Engineer: The target is a GLPGLI family protein from Flavobacterium, with this sequence: MYFIISILFSIFNLNSQSEEKTYFGRSHNYSAIYSYSVAEIHISSDSTMTRYDYRLPNKREWKNYKNYEAKKEVEIISKKGKYYSLINPVNHLENEMHCVKITDSRLTYYYKAPDGSFIKGFTFKRK

The starting design is a 65-residue minibinder: MTEQEIKQVIINALREIEDGILAAMRENKKMKATTKASKREKHRRMQIYEEGMRATSRMIHAVAS

Structure prediction before any mutation:
Amino acid sequence: MYFIISILFSIFNLNSQSEEKTYFGRSHNYSAIYSYSVAEIHISSDSTMTRYDYRLPNKREWKNYKNYEAKKEVEIISKKGKYYSLINPVNHLENEMHCVKITDSRLTYYYKAPDGSFIKGFTFKRK
Amino acid sequence: MTEQEIKQVIINALREIEDGILAAMRENKKMKATTKASKREKHRRMQIYEEGMRATSRMIHAVAS
């Protein structure tokens, strides 16, 4: 009995580790420094959201984005209805102004206005 | 002033910046954009505001740590 349970637990853990979801976005960047941006967002089974931002010299380089230095941001997500709140992994403070909506095909940022309404931000597509 | 009082003053100022960015986002969403150029500008502004929100959030969390 315990041997079979241990095997099932191991298979479950392997499947959980392999179920990381990746969302992708790219757009023109009109900043003075770089003209194009790529971002990857990784959602892990342990509720970790990792965002990598790449700044590229032009649109033609977008397929080579991994050759560029990434800026990394890590947050913990917690589901609250149809949105996920974002939590700082070090101090565990919840971001009061940001949340994300995550479906199998899309990840969208939303911002909470003081009047309680939500402002739709950028939508990332399942990679 | 205590260190904690100074931190709270800084955090309050950063939250006022967040409120300003949110107001700009709302006004940008209201902007009617029917041409390629106006759609591009609307997108550019939104991108800047979203980057500002993330940067401000990082600053608040750094001060609060």
């Amino acid at each position: 009995m315990y041997f079979i349970i241990s095997i099932l637990f191991s298979i479950f853990n392997l499947n959980s580790q392999s179920e990381e979801k990746t969302y992708f976005g790219r757009s023109h960047n009109y900043s003075a420094i770089y003209s194009y941006s790529v971002a990857e967002i990784h959602i892990s089974s342990d509720s970790t959201m990792t965002r990598y931002d790449y700044r590229l010299p032009n649109k033609r380089e977008w397929k080579n984005y991994k050759n560029y230095e990434a800026k990394k941001e890590v947050e913990i997500i917690s589901k609250k209805g149809k949105y996920y709140s974002l939590i700082n992994p070090v101090n565990h403070l919840e971001n009061e102004m940001h949340c994300v909506k995550i479906t199998d095909s899309r990840l969208t940022y939303y911002y909470k206005a003081p009047d309680g309404s939500f402002i739709k931000g950028f939508t990332f597509k399942r990679k | 002033m205590t260190e904690q009082e100074i931190k709270q003053v800084i955090i309050n100022a950063l939250r006022e910046i967040e409120d300003g960015i949110l107001a700009a986002m709302r006004e940008n969403k209201k902007m009617k954009a029917t041409t390629k150029a106006s759609k591009r500008e609307k997108h550019r502004r939104m991108q800047i505001y979203e980057e500002g929100m993330r940067a401000t959030s990082r600053m608040i969390h750094a001060v609060a740590s």

How does it sit on the target?

Analyst: Every structure and outcome here reflects a prediction model's view of the interface, and none is a lab measurement. The binder lays two helices across the target's strands and loops. On helix 1, Glu18, Leu22, Met25 and Lys29 cover a patch formed by target Met97, Tyr111 and Ile119, while Arg26 pairs with target Asp115. On helix 2, Glu50 and Met53 also meet target Tyr111. To one side of them, the helix reaches target Ser27 and Tyr30. To the other, its Arg54 and Arg58 face an acidic patch.

Engineer: What does H61E do, near the end of helix 2?

Analyst: The model finds it about as likely to bind as the start, which stays the baseline. Binder His61 rests against target Asn88 and hydrogen-bonds to it. Glutamate keeps the bond and gives up the packing, at no apparent cost.

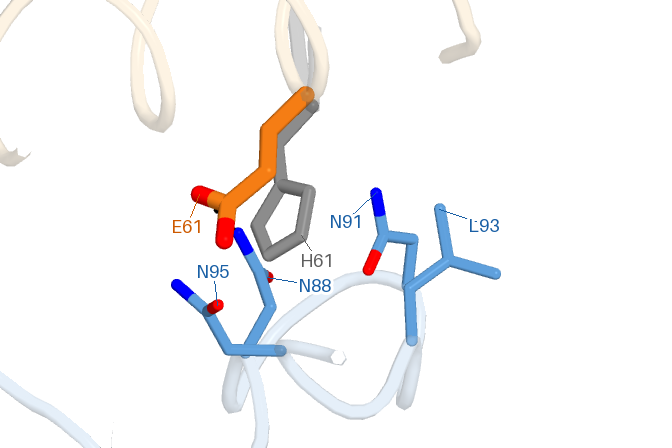
H61E near target Asn88 and Asn91, with the old side chain gray, the new one orange and target residues blue. Throughout, dashed lines are the polar contacts of just the one model drawn; a bond that most other predictions lack is treated as absent in the text.

Engineer: And an aromatic ring there, H61Y?

Analyst: The predicted chance of binding is much the same, so histidine stays. Tyrosine lies against target Asn88 without the hydrogen bond, and its backbone bonds to target Asn91. Neither way of meeting Asn88 seems preferred.

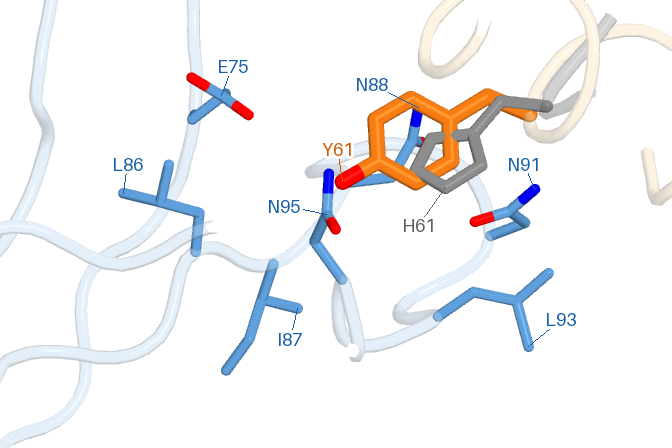
H61Y among target Asn88, Asn91, Leu93 and Asn95.

Engineer: How about Q47N, earlier in helix 2?

Analyst: It is no more or less likely to bind, by the model, and isn't kept. Binder Gln47 hydrogen-bonds to target Ser27 and the backbone of target His28. The shorter asparagine reaches only Ser27.

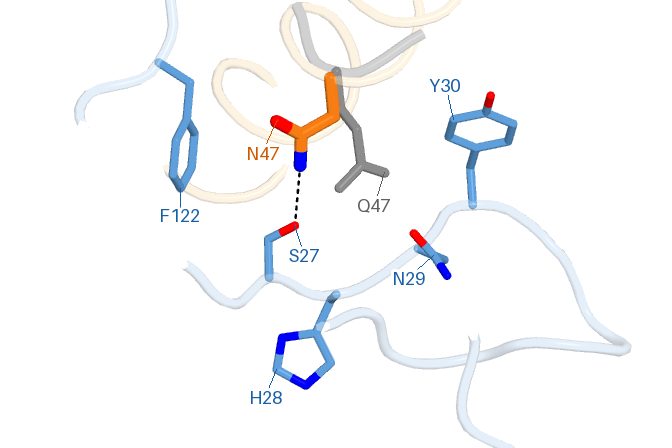
Q47N beside target Ser27, His28 and Tyr30.

Engineer: What if it is smaller still, with Q47S?

Analyst: Binding is again about as likely in the model, and glutamine remains. Serine's hydroxyl holds the bond to target Ser27, and binder His43 now touches that residue too. The link to target His28 looks dispensable.

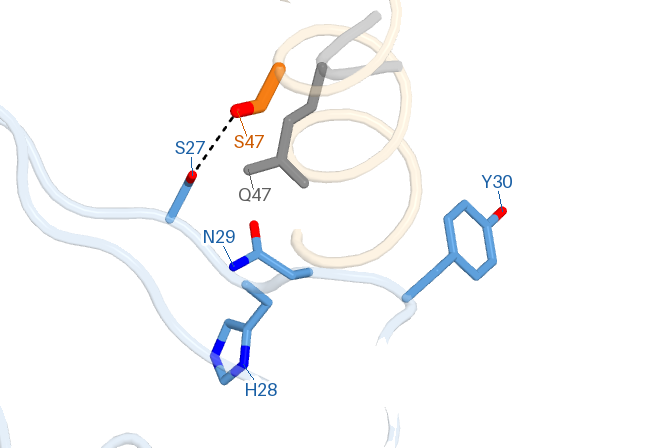
Q47S with target Ser27, His28, Asn29 and Tyr30.

Engineer: What comes of K29N, on helix 1?

Analyst: This design is more likely to bind, by the model, and becomes the baseline. Binder Lys29 leans on target Ile119 and hydrogen-bonds to the backbone of target Lys120. Asparagine keeps just the bond, while binder Leu22 and Arg26 settle against Ile119 and binder Met46 meets target Phe122. The compact side chain may let its neighbours sit closer.

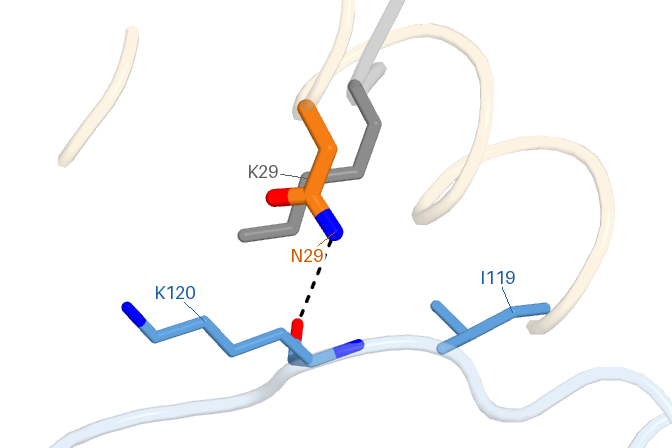
K29N next to target Ile119 and Lys120.

Engineer: With Asn29 in place, how does M53I fare on helix 2?

Analyst: The model makes it far less likely to bind, so methionine stays. In this baseline, binder Met53 touches target Met97, His98 and Tyr111. Isoleucine loses His98, and binder Arg40 leaves target Tyr30. A shorter, branched side chain probably cannot follow the space that flexible methionine fills.

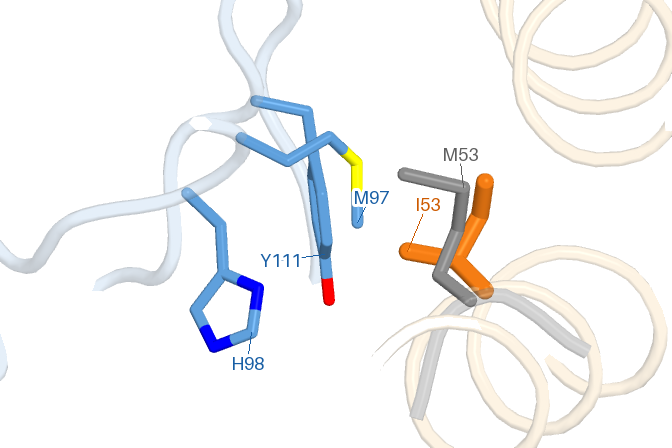
M53I facing target Met97, His98 and Tyr111.

Engineer: And M53Y?

Analyst: Predicted binding is much less likely here too, and the swap is dropped. Tyrosine touches only target Tyr111, and binder Glu18 and Leu22 both come away from target Met97. The rigid ring may be too bulky, disturbing the other helix as well.

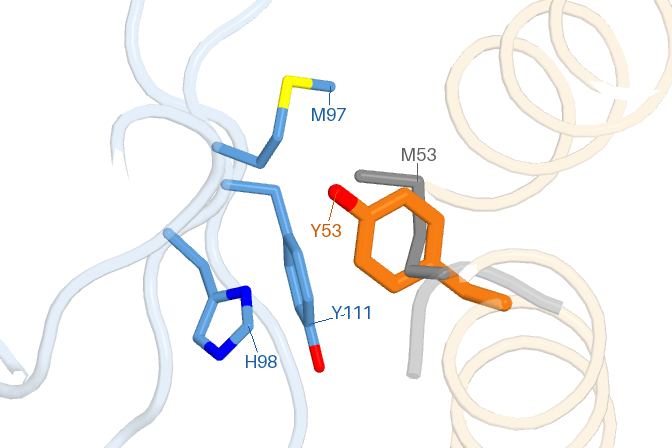
M53Y with target Met97, His98 and Tyr111.

Engineer: Back on helix 1, what does L22M do?

Analyst: It leaves the modelled likelihood of binding about level, and isn't carried forward. Binder Leu22 sits against target Met97, Tyr111 and Ile119. Methionine adds target Lys112 and Ala113, though binder Met53 loses touch with Met97. Broader contact alone need not improve a design.

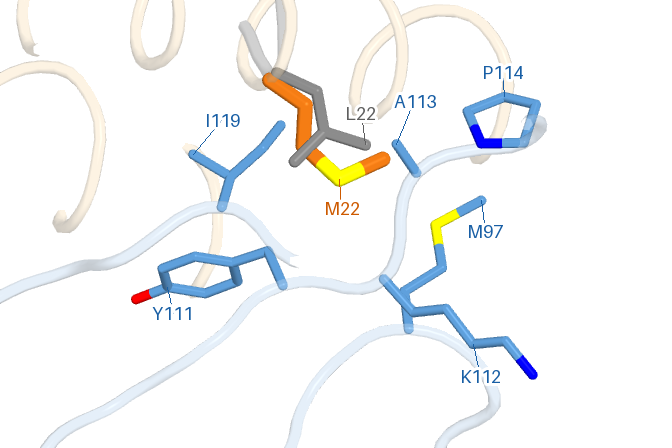
L22M amid target Met97, Tyr111, Lys112, Ala113 and Ile119.

Engineer: What about H61T?

Analyst: By the model, it is about as likely to bind, so the baseline holds. Binder His61 only grazes target Asn88 and Asn91 in this baseline, and threonine does likewise, leaving little to lose.

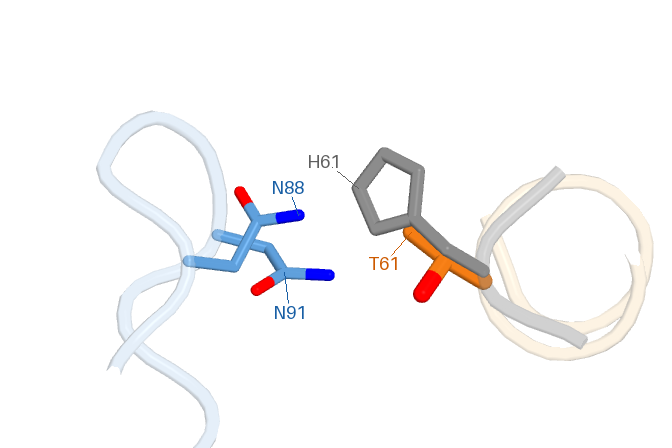
H61T near target Asn88 and Asn91.

Engineer: How does R44K, on helix 2, compare?

Analyst: The predicted odds of binding hardly move, and arginine is retained. Either side chain lies against Tyr30 in a target loop. Both are long and positively charged, which plausibly suits that aromatic ring.

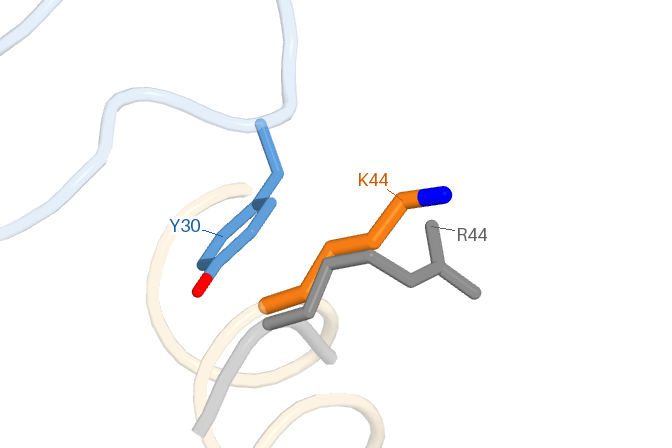
R44K beside target Tyr30.

Engineer: What happens with L22I?

Analyst: Binding becomes more likely, by the model, and this is the new baseline. Isoleucine keeps target Tyr111 and Ile119 and trades target Met97 for Lys112 and Ala113. Binder Asp19 also meets target Pro114, and binder Arg15 forms a salt bridge with target Glu96, although binder Met53 slips off target Met97 and His98. Methionine reaches Lys112 and Ala113 without benefit, so the gain may lie in how isoleucine's branched shape fits this strand.

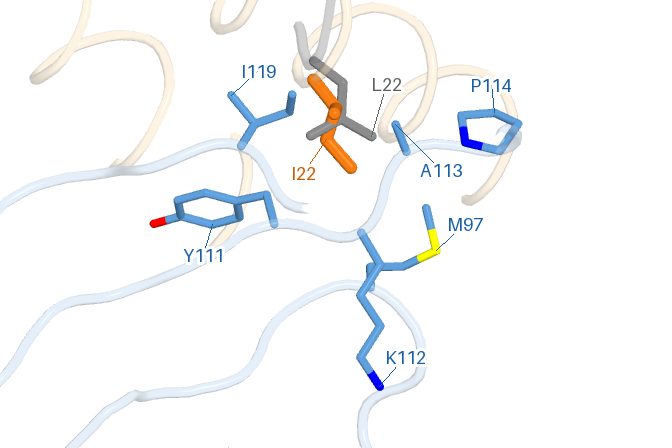
L22I among target Met97, Tyr111, Lys112, Ala113 and Ile119.

Engineer: And from there, I22F?

Analyst: The design is far less likely to bind in the model, so isoleucine stays. Phenylalanine touches the same target residues, but binder Asp19 leaves target Pro114, binder Arg26 leaves target Ile119, and binder Asn29 loses its bond to target Lys120. The larger ring seems to prop helix 1 away from the surface.

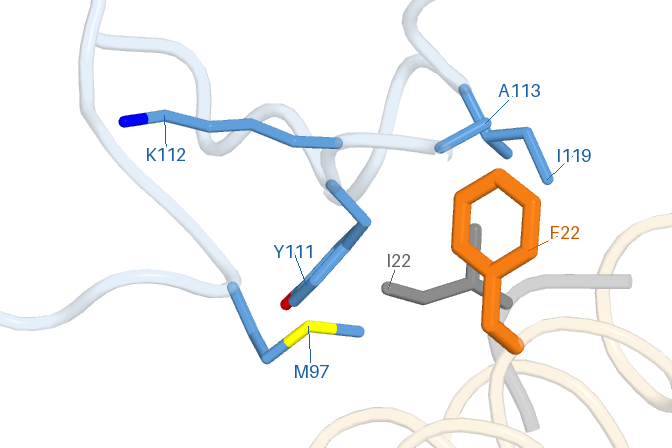
I22F against target Tyr111, Lys112, Ala113 and Ile119.

Engineer: What does E50M do, in the middle of helix 2?

Analyst: The model rates it more likely to bind, and it joins the baseline. Binder Glu50 lies against target Tyr111, Gly121 and Phe122, hydrogen-bonding to Tyr111 and the Phe122 backbone. Methionine gives up those bonds, keeps the packing and extends to target Tyr109. Binder Met53 also regains target His98, to which binder Glu18 now hydrogen-bonds. This aromatic patch probably prefers a nonpolar partner, since stripping water from a carboxylate is costly.

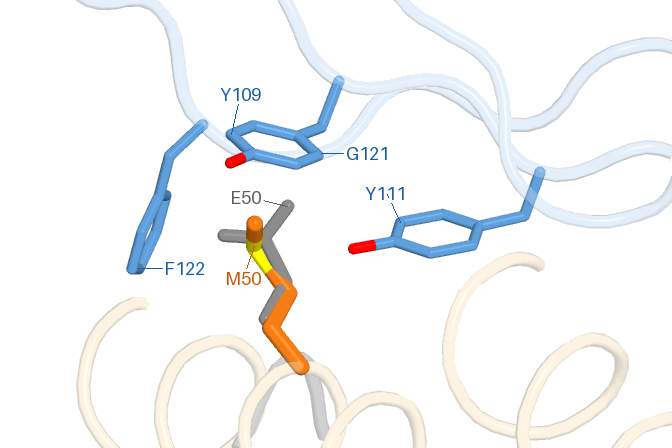
E50M with target Tyr109, Tyr111, Gly121 and Phe122.

Engineer: How about I60W, toward the end of that helix?

Analyst: Its modelled chance of binding is essentially unchanged, and it isn't adopted. Binder Ile60 just brushes target Leu93, whereas tryptophan spreads over target Leu93, Glu94 and Asn95. Binder His61 and Ser65 also gain hydrogen bonds to target Asn91. The contacts don't explain why this brings no benefit.

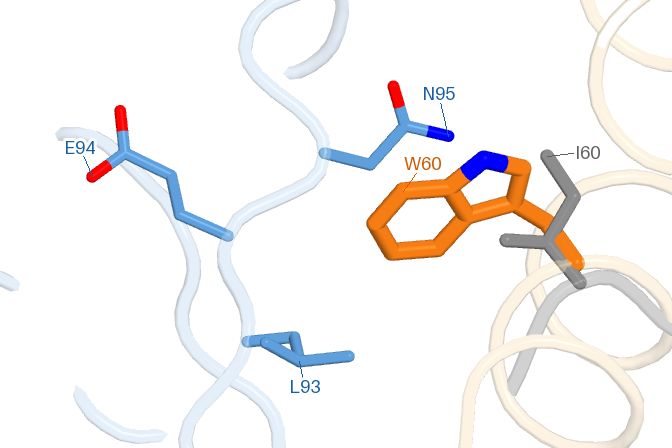
I60W alongside target Leu93, Glu94 and Asn95.

Engineer: What is the result of R54Y, also on helix 2?

Analyst: It is much less likely to bind, by the model, and arginine stays. Binder Arg54 forms salt bridges with target Asp53 and Glu73, despite lying against the like-charged target Arg51. Tyrosine finds no lasting contact, the binder shifts, and its Glu18 and Asp19 lose their target partners. Those salt bridges appear to hold the whole binder in position.

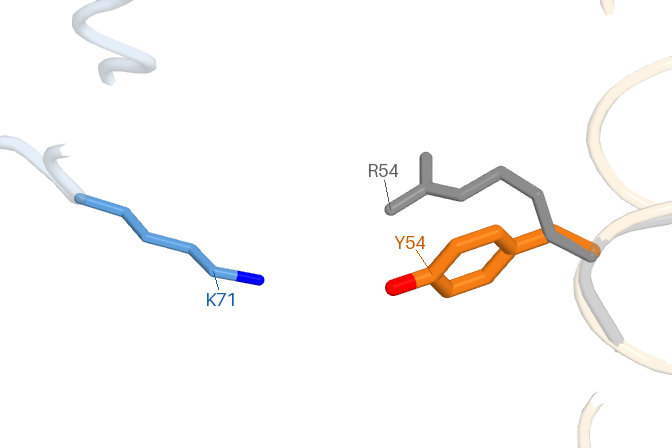
R54Y near target Lys71, with the old binder laid onto the new pose.

Engineer: What about a small polar residue, with M53S?

Analyst: The model judges it less likely to bind, so the baseline stands. Binder Met53 now nestles against target His98 and Tyr111. Serine still touches Tyr111 and hydrogen-bonds to His98, which may only partly make up for the missing nonpolar bulk.

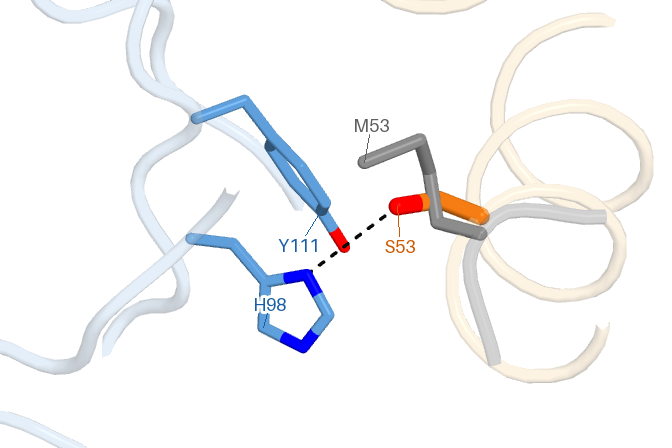
M53S beside target His98 and Tyr111.

Engineer: And M53G?

Analyst: That makes predicted binding far less likely, and it is set aside. Glycine scarcely reaches target Met97 and Tyr111 and has no contact with target His98, which also loses its bond to binder Glu18. Removing the side chain probably leaves a gap, and glycine may loosen the helix.

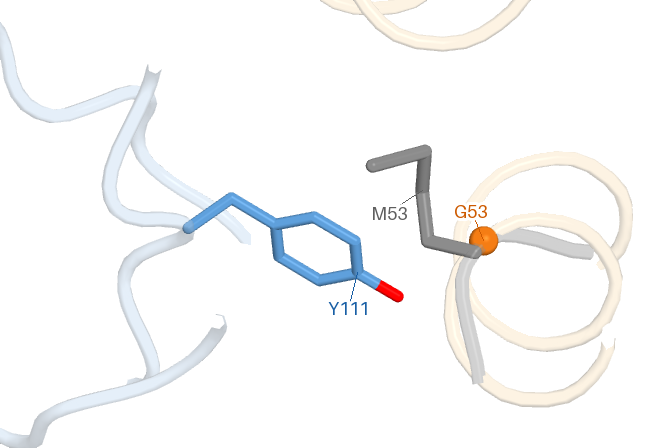
M53G near target Tyr111, with the old binder laid onto the new pose.

Engineer: How does the trial with H43D go, early in helix 2?

Analyst: By the model, the design is far less likely to bind, so histidine is kept. Binder His43 rests on target Phe122, while aspartate only skims it and target Ser27. Binder Met50 also moves off target Tyr111 and Gly121 toward target Arg51 and Phe124. A short, charged side chain seems a poor partner for the ring, and the disturbance spreads along the helix.

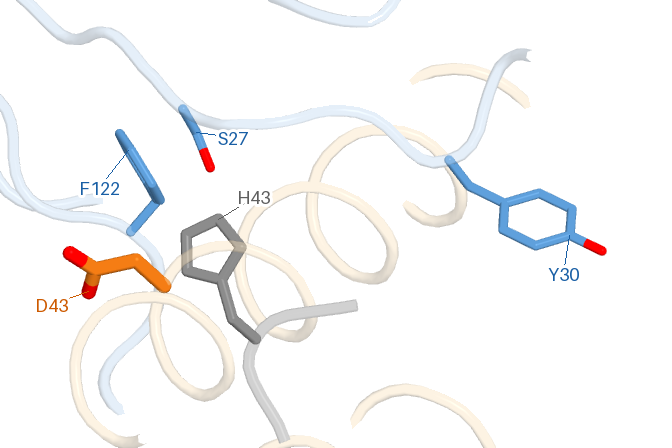
H43D with target Ser27, Tyr30 and Phe122.

Engineer: Which design comes out best overall?

Analyst: The one carrying K29N, L22I and E50M. It is far more likely to bind than the start, by the model, and its interface is predicted with confidence. Its sequence is: MTEQEIKQVIINALREIEDGIIAAMRENNKMKATTKASKREKHRRMQIYMEGMRATSRMIHAVAS

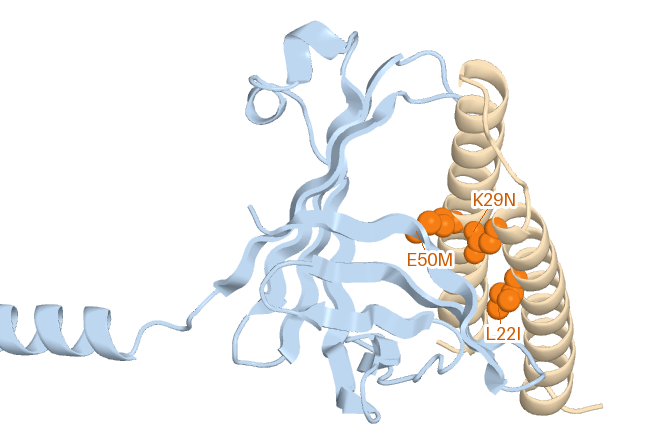
The whole final complex, with the target pale blue, the binder pale orange and the side chains changed by K29N, L22I and E50M as orange spheres.

Engineer: So what does this target want from a binder?

Analyst: The predictions favor well-fitted nonpolar side chains around target Tyr111. At binder position 22, isoleucine does better than leucine or methionine, and at 50, methionine does better than glutamate. At 53, methionine beats every replacement tried, apparently combining reach with flexibility. Around that core, they favor binder Arg54 facing target Asp53 and Glu73, binder His43 against target Phe122, and a compact asparagine at 29 bonding to the backbone of target Lys120.

Binder positions 44, 47, 60 and 61 tolerate the swaps tried, and extra contact with the target loop near Leu93 brings no predicted gain. The predictions argue against aromatic bulk at binder position 22 or 53, a branched or tiny residue at 53, aspartate at 43, and trading the charge at 54 for tyrosine.